Q: One arginine stands out at this site. It sits in a helix with lysines nearby, and the starting antibody turns a cluster of aspartates toward it. The target is domain-binding glutamic acid-rich 3 from octopus, and the binder is an antibody Fv.
Target: MPVILYSTSVSGCRATKKKIESIKTVLNSKNIEFTEIDISKDVEDKNKMRSLCGNEAALPPQLFNEEEYLGDYDLFYEAVEAQDVKKFLKLE
Starting heavy and light chains: VH: EVQLVESGGGLVQPGGSLRLSCAASGFNFGDYDIHWVRQAPGKGLEWVAYIDPDDGYTSYADSVKGRFTISADTSKNTAYLQMNSLRAEDTAVYYCARNSKEYEGVLAYWGQGTLVTVSS VL: DIQMTQSPSSLSASVGDRVTITCRASQSISYYLAWYQQKPGKAPKLLIYSTSSLLSGVPSRFSGSRSGTDFTLTISSLQPEDFATYYCQQNSEDGERFTFGQGTKVEIK
What should a reader know first?

A: That arginine is Arg14. Numbering runs sequentially along each chain shown; H: and L: mark the binder's chains, and residues without a prefix belong to the target. In the starting model, H:Asp52 and H:Asp55 form salt bridges with both Arg14 and Lys18, and H:Asp54 forms one with Lys18. The light chain covers a neighbouring patch around Val10, Ile39, Ser40 and Val43. Structures and effects alike are computed from modelled interfaces, not measured by experiment. Each variant is built on the best design so far, the baseline, which changes only when a variant is predicted to beat it.

Q: Take H:Tyr50 to Trp, H:Asp54 to Asn and H:Gly105 to Ala together. In CDR-H2, Tyr50 packs against Arg14 and Asp54 forms a salt bridge with Lys18. In CDR-H3, Gly105 only grazes Gly12 and Cys13. How would these substitutions change the interaction with the target?

A: They would probably weaken it, though this prediction is tentative, and the baseline stays. The variant can't be placed reliably, so its new contacts are unknown. Asn lacks the charge that Asp offers Lys18, which may matter, but the three effects can't be separated.

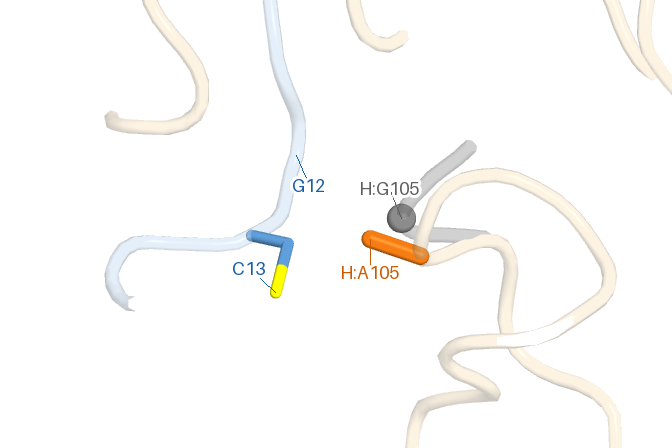
Close-up of H:Gly105 to Ala, with the old side chain in gray, the new one in orange and the target's Gly12 and Cys13 in blue. Dashes in these pictures mark polar contacts in a single prediction; the text counts only contacts that most of the models share.

Q: Next come H:Asp33 to Glu, H:Glu104 to Phe and L:Glu93 to Asp. Asp33, in CDR-H1, uses its side chain to hydrogen-bond the backbone of Arg14. Glu104, in CDR-H3, forms salt bridges with Lys46 and Arg50, and L:Glu93, in CDR-L3, lightly touches Ser11. Is this combination likely to strengthen binding?

A: No, it probably weakens it by a large margin, so the baseline is kept. Again the model gives no dependable placement. A likely factor is that Phe can't supply the negative charge Glu104 presents to two basic residues, but the other two substitutions may contribute.

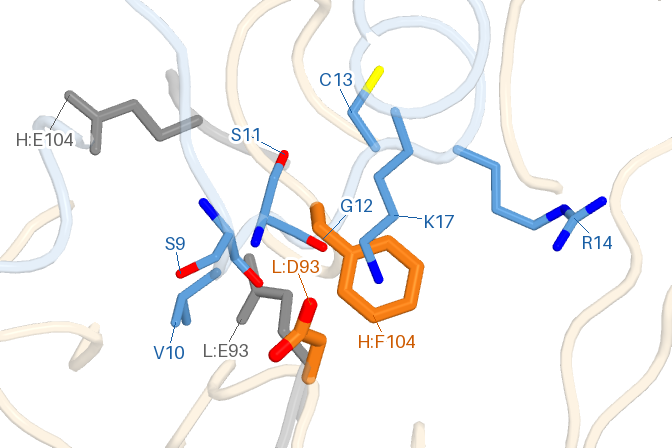
H:Glu104 to Phe and L:Glu93 to Asp laid onto the earlier design's pose, with the target's Ser9, Val10, Ser11, Gly12, Cys13, Arg14 and Lys17.

Q: L:Ser50 sits in CDR-L2 and makes slight contact with Lys46. If we introduced L:Ser50 to Tyr, should we expect the binder to improve?

A: No, expect a plain decline; the variant is set aside. Its contacts can't be read with confidence. Tyr is much bulkier than Ser, so it may simply be hard to fit here.

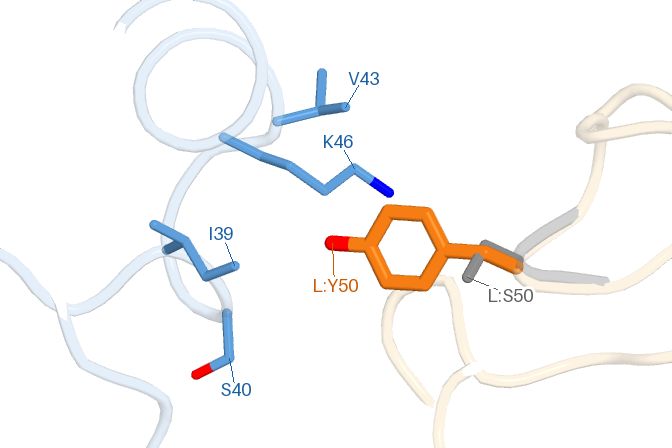
L:Ser50 to Tyr laid onto the earlier design's pose, with the target's Ile39, Ser40, Val43 and Lys46.

Q: H:Lys101, in CDR-H3, lies close to Lys19, placing two positive charges near each other. How would H:Lys101 to Asp change the interaction with the target?

A: It would weaken it sharply, according to the prediction, and the baseline stands. On charge alone, Asp near Lys19 looks favourable, so this result is a surprise. With no trustworthy pose for the variant, the contacts offer no explanation.

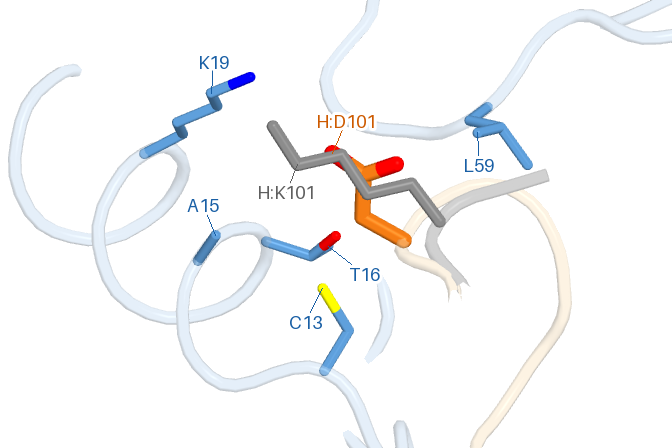
H:Lys101 to Asp laid onto the earlier design's pose, with the target's Cys13, Ala15, Thr16, Lys19 and Leu59.

Q: Return to H:Gly105, the CDR-H3 residue that grazes Gly12 and Cys13. Is H:Gly105 to Lys likely to strengthen binding?

A: No, it probably weakens it greatly, and the substitution is dropped. The new side chain has no reliable position. Gly has no side chain at all, so the long one of Lys may crowd this spot.

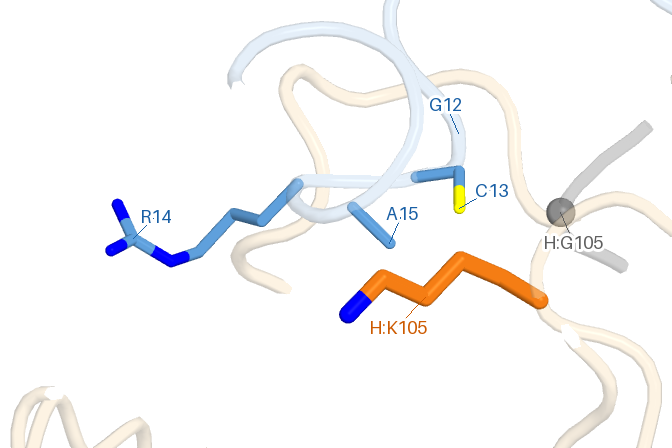
Close-up of H:Gly105 to Lys, with the target's Gly12, Cys13, Arg14 and Ala15.

Q: L:Tyr32, in CDR-L1, packs against Val10 and Ser40, and its side chain hydrogen-bonds the backbone of Val10. If we introduced L:Tyr32 to Leu, should we expect the binder to improve?

A: Yes, a large improvement is expected, and this variant becomes the new baseline. Leu gives up the hydrogen bond but still packs on Val10. Nearby, L:Tyr31 gains contact with Ile39 and Asp42, while H:Glu104 loses its salt bridge with Arg50. The likely reason is that a nonpolar side chain suits Val10 well.

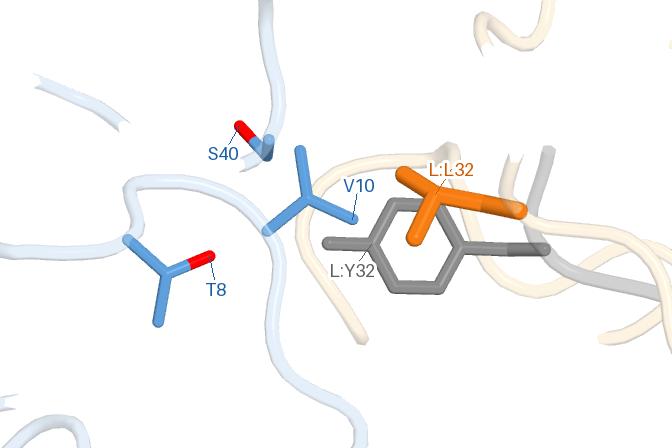
Close-up of L:Tyr32 to Leu, with the target's Thr8, Val10 and Ser40.

Q: In the baseline with L:Leu32, H:Lys101 packs against Cys13 and remains near Lys19. How would H:Lys101 to Gln change the interaction with the target?

A: It would weaken it, so the baseline is unchanged. Gln removes the like charge but only brushes Leu59. Elsewhere, L:Ser50 gains a hydrogen bond to Lys46. The lost packing on Cys13 may outweigh that gain, though this is only an inference.

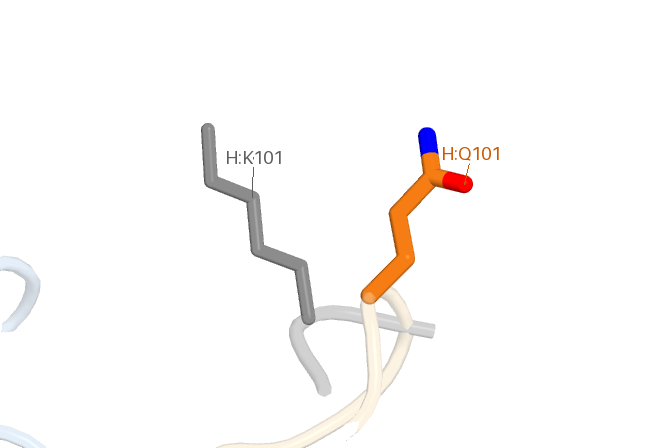
H:Lys101 to Gln with the old binder laid onto the new pose, where no target residue is close enough to be drawn.

Q: H:Glu104 now keeps a salt bridge with Lys46. Is H:Glu104 to Tyr likely to strengthen binding?

A: No, it probably weakens it severely; the variant goes no further. Tyr packs on Val10 instead, and the salt bridge is gone. The new aromatic contact seems unable to make up for the missing negative charge.

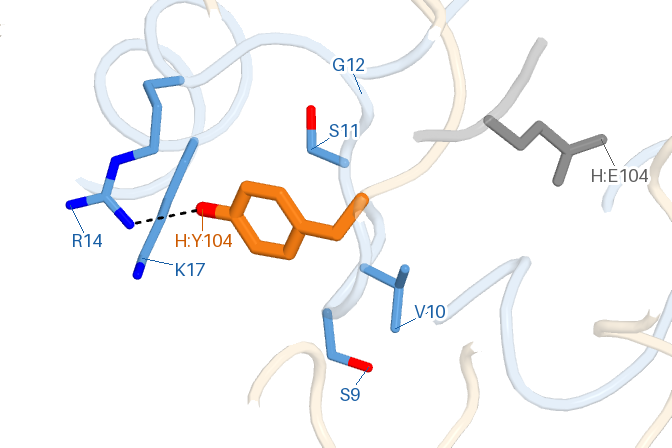
H:Glu104 to Tyr with the old binder laid onto the new pose, showing the target's Ser9, Val10, Ser11, Gly12, Arg14 and Lys17.

Q: H:Asn99, in CDR-H3, hydrogen-bonds the backbone of Gly12 through its side chain. If we introduced H:Asn99 to Ser, should we expect the binder to improve?

A: No, expect a decline, with the baseline retained. Ser makes no lasting contact, and the whole pose shifts. H:Glu104 swaps its salt bridge with Lys46 for packing on Leu59, and L:Tyr31 loses its hydrogen bond to the backbone of Ile39 and its contact with Asp42. L:Ser30 and L:Leu32 gain packing on Val10 and Ser11 respectively. Ser is shorter than Asn and may not reach Gly12.

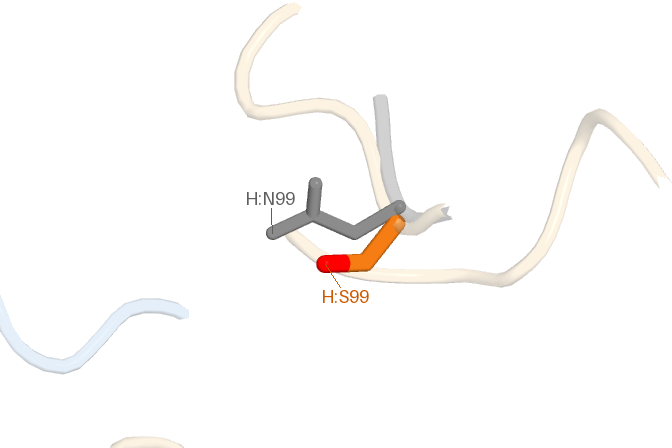
H:Asn99 to Ser with the old binder laid onto the new pose, where no target residue is close enough to be drawn.

Q: Consider H:Asp33 to Ser, H:Asp55 to Leu and L:Gly95 to Ser in one variant. Asp33 packs on Arg14 and hydrogen-bonds its backbone, Asp55 forms salt bridges with Arg14 and Lys18, and L:Gly95, in CDR-L3, lightly touches Val10 and Ser11. How would these substitutions change the interaction with the target?

A: They would weaken it, and the baseline holds. Neither new Ser keeps a lasting contact, while Leu55 packs on Arg14 without any salt bridge. The pose shifts: H:Glu104 loses Lys46, while H:Asp31 and H:Lys101 gain backbone hydrogen bonds with Arg14 and Gly12, and H:Tyr32 packs on Cys13. Losing negative charge beside Arg14 is a plausible cause, but no single substitution can be blamed.

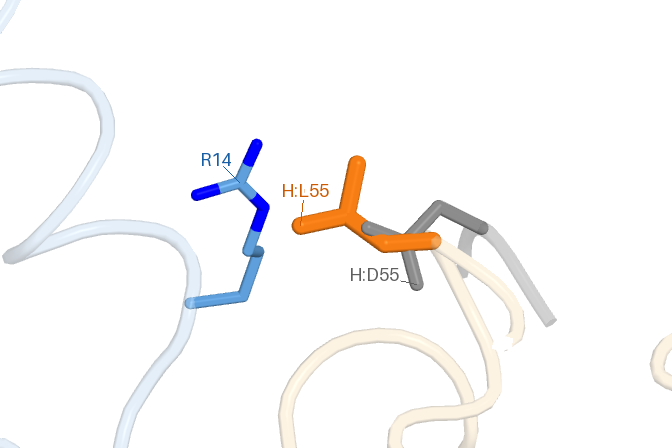
H:Asp55 to Leu with the old binder laid onto the new pose, showing the target's Arg14.

Q: Now combine H:Tyr57 to Ser, L:Ser30 to Thr and L:Tyr31 to Lys. Tyr57, in CDR-H2, packs on Arg14. In CDR-L1, the side chain of Ser30 hydrogen-bonds the backbone of Ser40; that of Tyr31 does the same with Ile39 and also covers Ser40, Asp42, Val43 and Lys46. Is this likely to strengthen binding?

A: No, it probably weakens it very considerably, so none of the three is adopted. The variant has no dependable pose. Replacing a broad aromatic ring with a positive charge near Lys46 may hurt, but the separate contributions remain unknown.

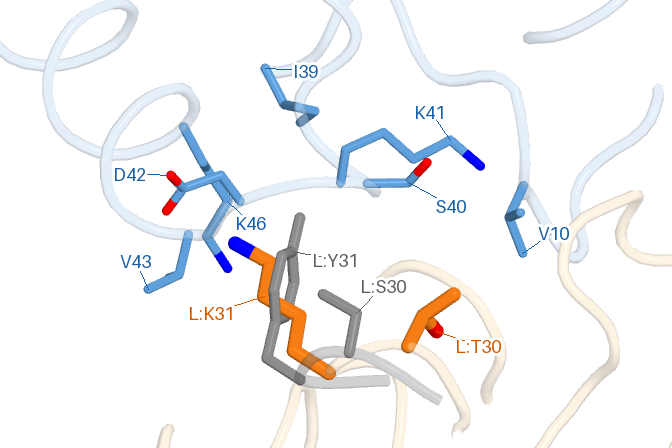
L:Tyr31 to Lys and L:Ser30 to Thr laid onto the earlier design's pose, with the target's Val10, Ile39, Ser40, Lys41, Asp42, Val43 and Lys46.

Q: Another triple is H:Tyr50 to Glu, H:Glu104 to Asp and L:Asp94 to His. Tyr50 packs on Arg14, Glu104 forms a salt bridge with Lys46, and L:Asp94, in CDR-L3, hydrogen-bonds Lys17 through its own backbone. If we introduced these, should we expect the binder to improve?

A: No, expect no meaningful change, and the baseline stays. Glu50 only skims Arg14 and His94 holds no lasting contact, but Asp104 preserves the salt bridge with Lys46. L:Asn91 also gains packing and hydrogen bonds with Ser11. Keeping an acid at position 104 may help this variant hold level, though gains and losses can't be separated.

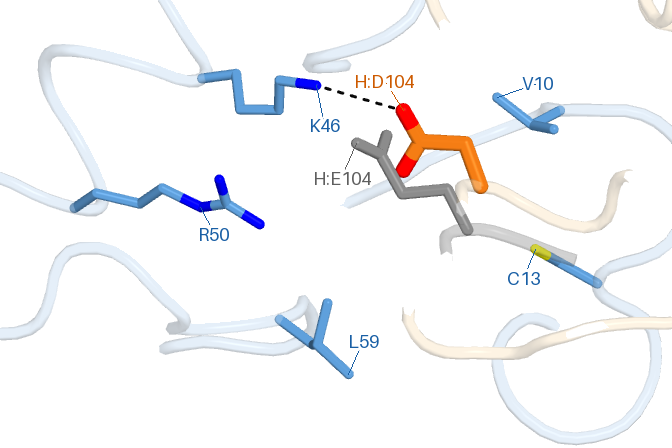
Close-up of H:Glu104 to Asp, with the target's Val10, Cys13, Lys46, Arg50 and Leu59.

Q: H:Asp54, in CDR-H2, still forms its salt bridge with Lys18. How would H:Asp54 to Tyr, made alone, change the interaction with the target?

A: It would weaken it by a wide margin, and the baseline is kept. Tyr merely skims Lys18, with no salt bridge. The simplest inference is that Lys18 needs the negative charge more than extra bulk.

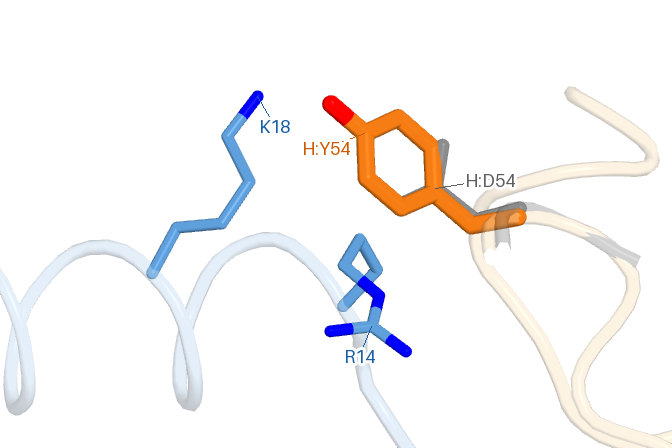
H:Asp54 to Tyr with the old binder laid onto the new pose, showing the target's Arg14 and Lys18.

Q: Take H:Asp55 to Ser, L:Ser50 to Pro and L:Asp94 to Glu together. Asp55 bridges to Arg14 and Lys18, L:Ser50 lightly touches Lys46, and the backbone of L:Asp94 hydrogen-bonds Lys17. Is this combination likely to strengthen binding?

A: No, it probably weakens it heavily, and the variant is discarded. There is no trustworthy view of the new contacts. Ser can't supply the charge that Asp55 gives Arg14 and Lys18, a likely factor, but the light-chain substitutions may share the blame.

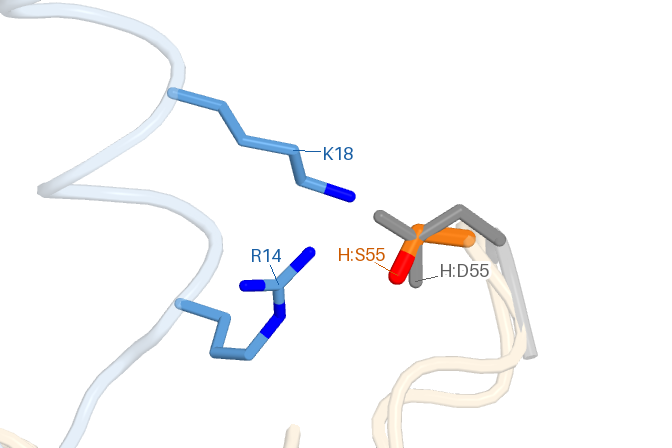
H:Asp55 to Ser laid onto the earlier design's pose, with the target's Arg14 and Lys18.

Q: H:Asn99 still hydrogen-bonds the backbone of Gly12. If we introduced H:Asn99 to Met, should we expect the binder to improve?

A: No, expect a decline, so Asn remains in the baseline. Met does pack on Gly12, but the hydrogen bond disappears. Its nonpolar side chain probably can't replace that polar contact.

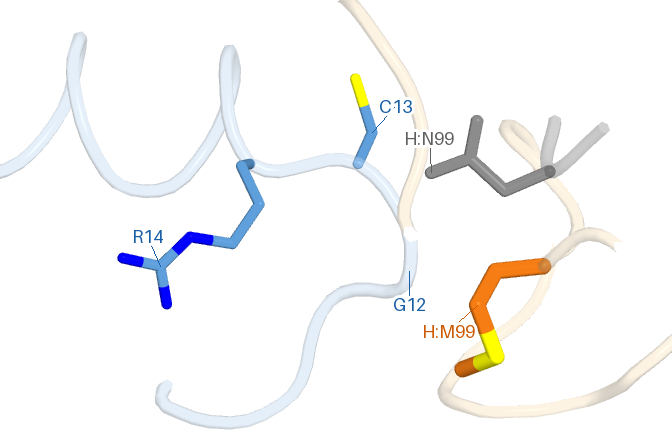
Close-up of H:Asn99 to Met, with the target's Gly12, Cys13 and Arg14.

Q: L:Tyr31 touches Ile39, Ser40, Asp42, Val43 and Lys46, and hydrogen-bonds the backbone of Ile39. How would L:Tyr31 to Asp, made alone, change the interaction with the target?

A: It would weaken it, and the baseline is unchanged. Asp forms a salt bridge with Lys46, but the pose shifts. H:Glu104 gains packing on Leu59, L:Leu32 packs on Ser11, and L:Asp94 forms a backbone hydrogen bond with Ser11. Asp is probably too small to cover the patch that Tyr fills.

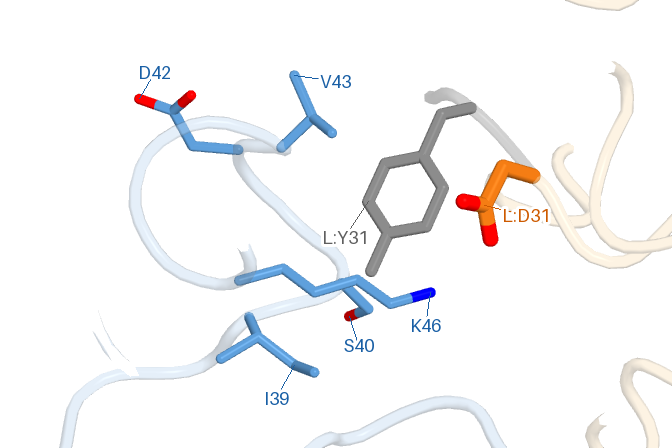
Close-up of L:Tyr31 to Asp, with the target's Ile39, Ser40, Asp42, Val43 and Lys46.

Q: L:Phe98, in CDR-L3, makes only slight contact with Gly12. Is L:Phe98 to Trp likely to strengthen binding?

A: Yes, likely, and by a large margin; this variant becomes the baseline. Trp packs on Gly12, and H:Glu104 adds packing on Leu59. The larger aromatic side chain probably offers more surface to the target's loop.

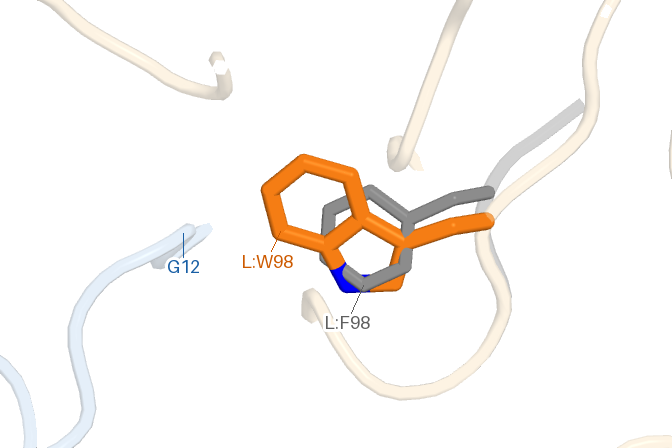
Close-up of L:Phe98 to Trp, with the target's Gly12.

Q: On the baseline with L:Trp98, combine H:Lys101 to Gln, H:Gly105 to Ala and L:Asn91 to Val. Lys101 lightly touches Cys13, Ala15 and Leu59; Gly105 grazes Gly12; and L:Asn91, in CDR-L3, skims Val10, Ser11 and Gly12. If we introduced all three, should we expect the binder to improve?

A: Yes, a plain improvement is expected, and the variant becomes the baseline. Gln101 keeps the same light contacts, Ala105 forms a backbone-to-backbone hydrogen bond with Ser11, and Val91 packs on Val10. L:Glu93 gains a salt bridge with Lys41 and a hydrogen bond from its own backbone to Ser9. Nonpolar Val meeting Val10 is a plausible benefit, but credit can't be divided. Gln101 alone was predicted to be weaker on an earlier baseline.

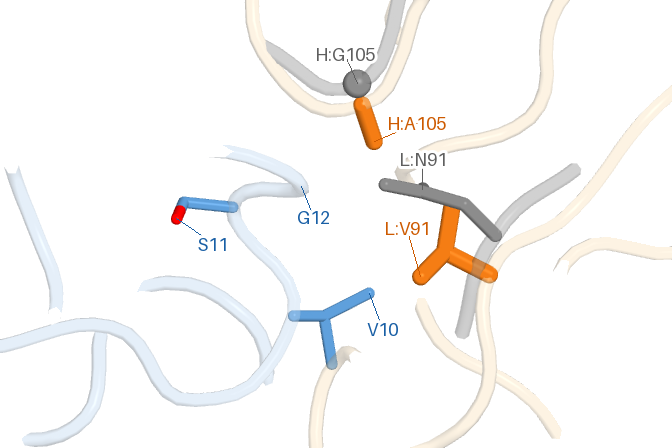
Close-up of H:Gly105 to Ala and L:Asn91 to Val, with the target's Val10, Ser11 and Gly12.

Q: Which design is the best overall?

A: This last variant is. It carries H:Lys101 to Gln, H:Gly105 to Ala, L:Tyr32 to Leu, L:Asn91 to Val and L:Phe98 to Trp, and is predicted to be far better than the start, with a confidently modelled interface.
Final heavy and light chains: VH: EVQLVESGGGLVQPGGSLRLSCAASGFNFGDYDIHWVRQAPGKGLEWVAYIDPDDGYTSYADSVKGRFTISADTSKNTAYLQMNSLRAEDTAVYYCARNSQEYEAVLAYWGQGTLVTVSS VL: DIQMTQSPSSLSASVGDRVTITCRASQSISYLLAWYQQKPGKAPKLLIYSTSSLLSGVPSRFSGSRSGTDFTLTISSLQPEDFATYYCQQVSEDGERWTFGQGTKVEIK

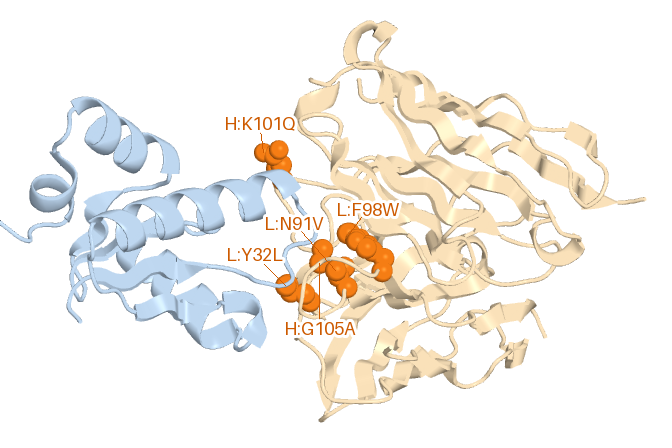
The whole final complex, with the target in pale blue, the binder in pale orange and the side chains that differ from the start as orange spheres.

Q: So what does this target want from a binder?

A: The predictions favor negative charge facing its basic helices. H:Asp54 has the clearest support, since replacing it alone costs a great deal; H:Asp55 fits the same pattern, though it was varied only in combinations. H:Asp52 makes similar salt bridges but was never tested. At H:104, an acid facing Lys46 is favored: Tyr alone fares far worse, while Asp appears in a neutral combination.

Polar and aromatic contacts matter too. H:Asn99 suits the backbone of Gly12 better than Ser or Met does, and L:Tyr31 covers the Ile39 to Lys46 patch better than Asp. Around the loop, Leu at L:32 and Trp at L:98 each bring a large predicted gain alone, while Val at L:91 is supported only within a combination.

What to avoid is a long, charged side chain at H:105, Tyr at L:50, and any trade of the key acids for neutral residues. H:101 remains unsettled: Asp and Gln each fare worse alone, yet Gln belongs to the best combination. H:Asp33 also deserves caution, because both variants that change it decline, but always alongside other substitutions.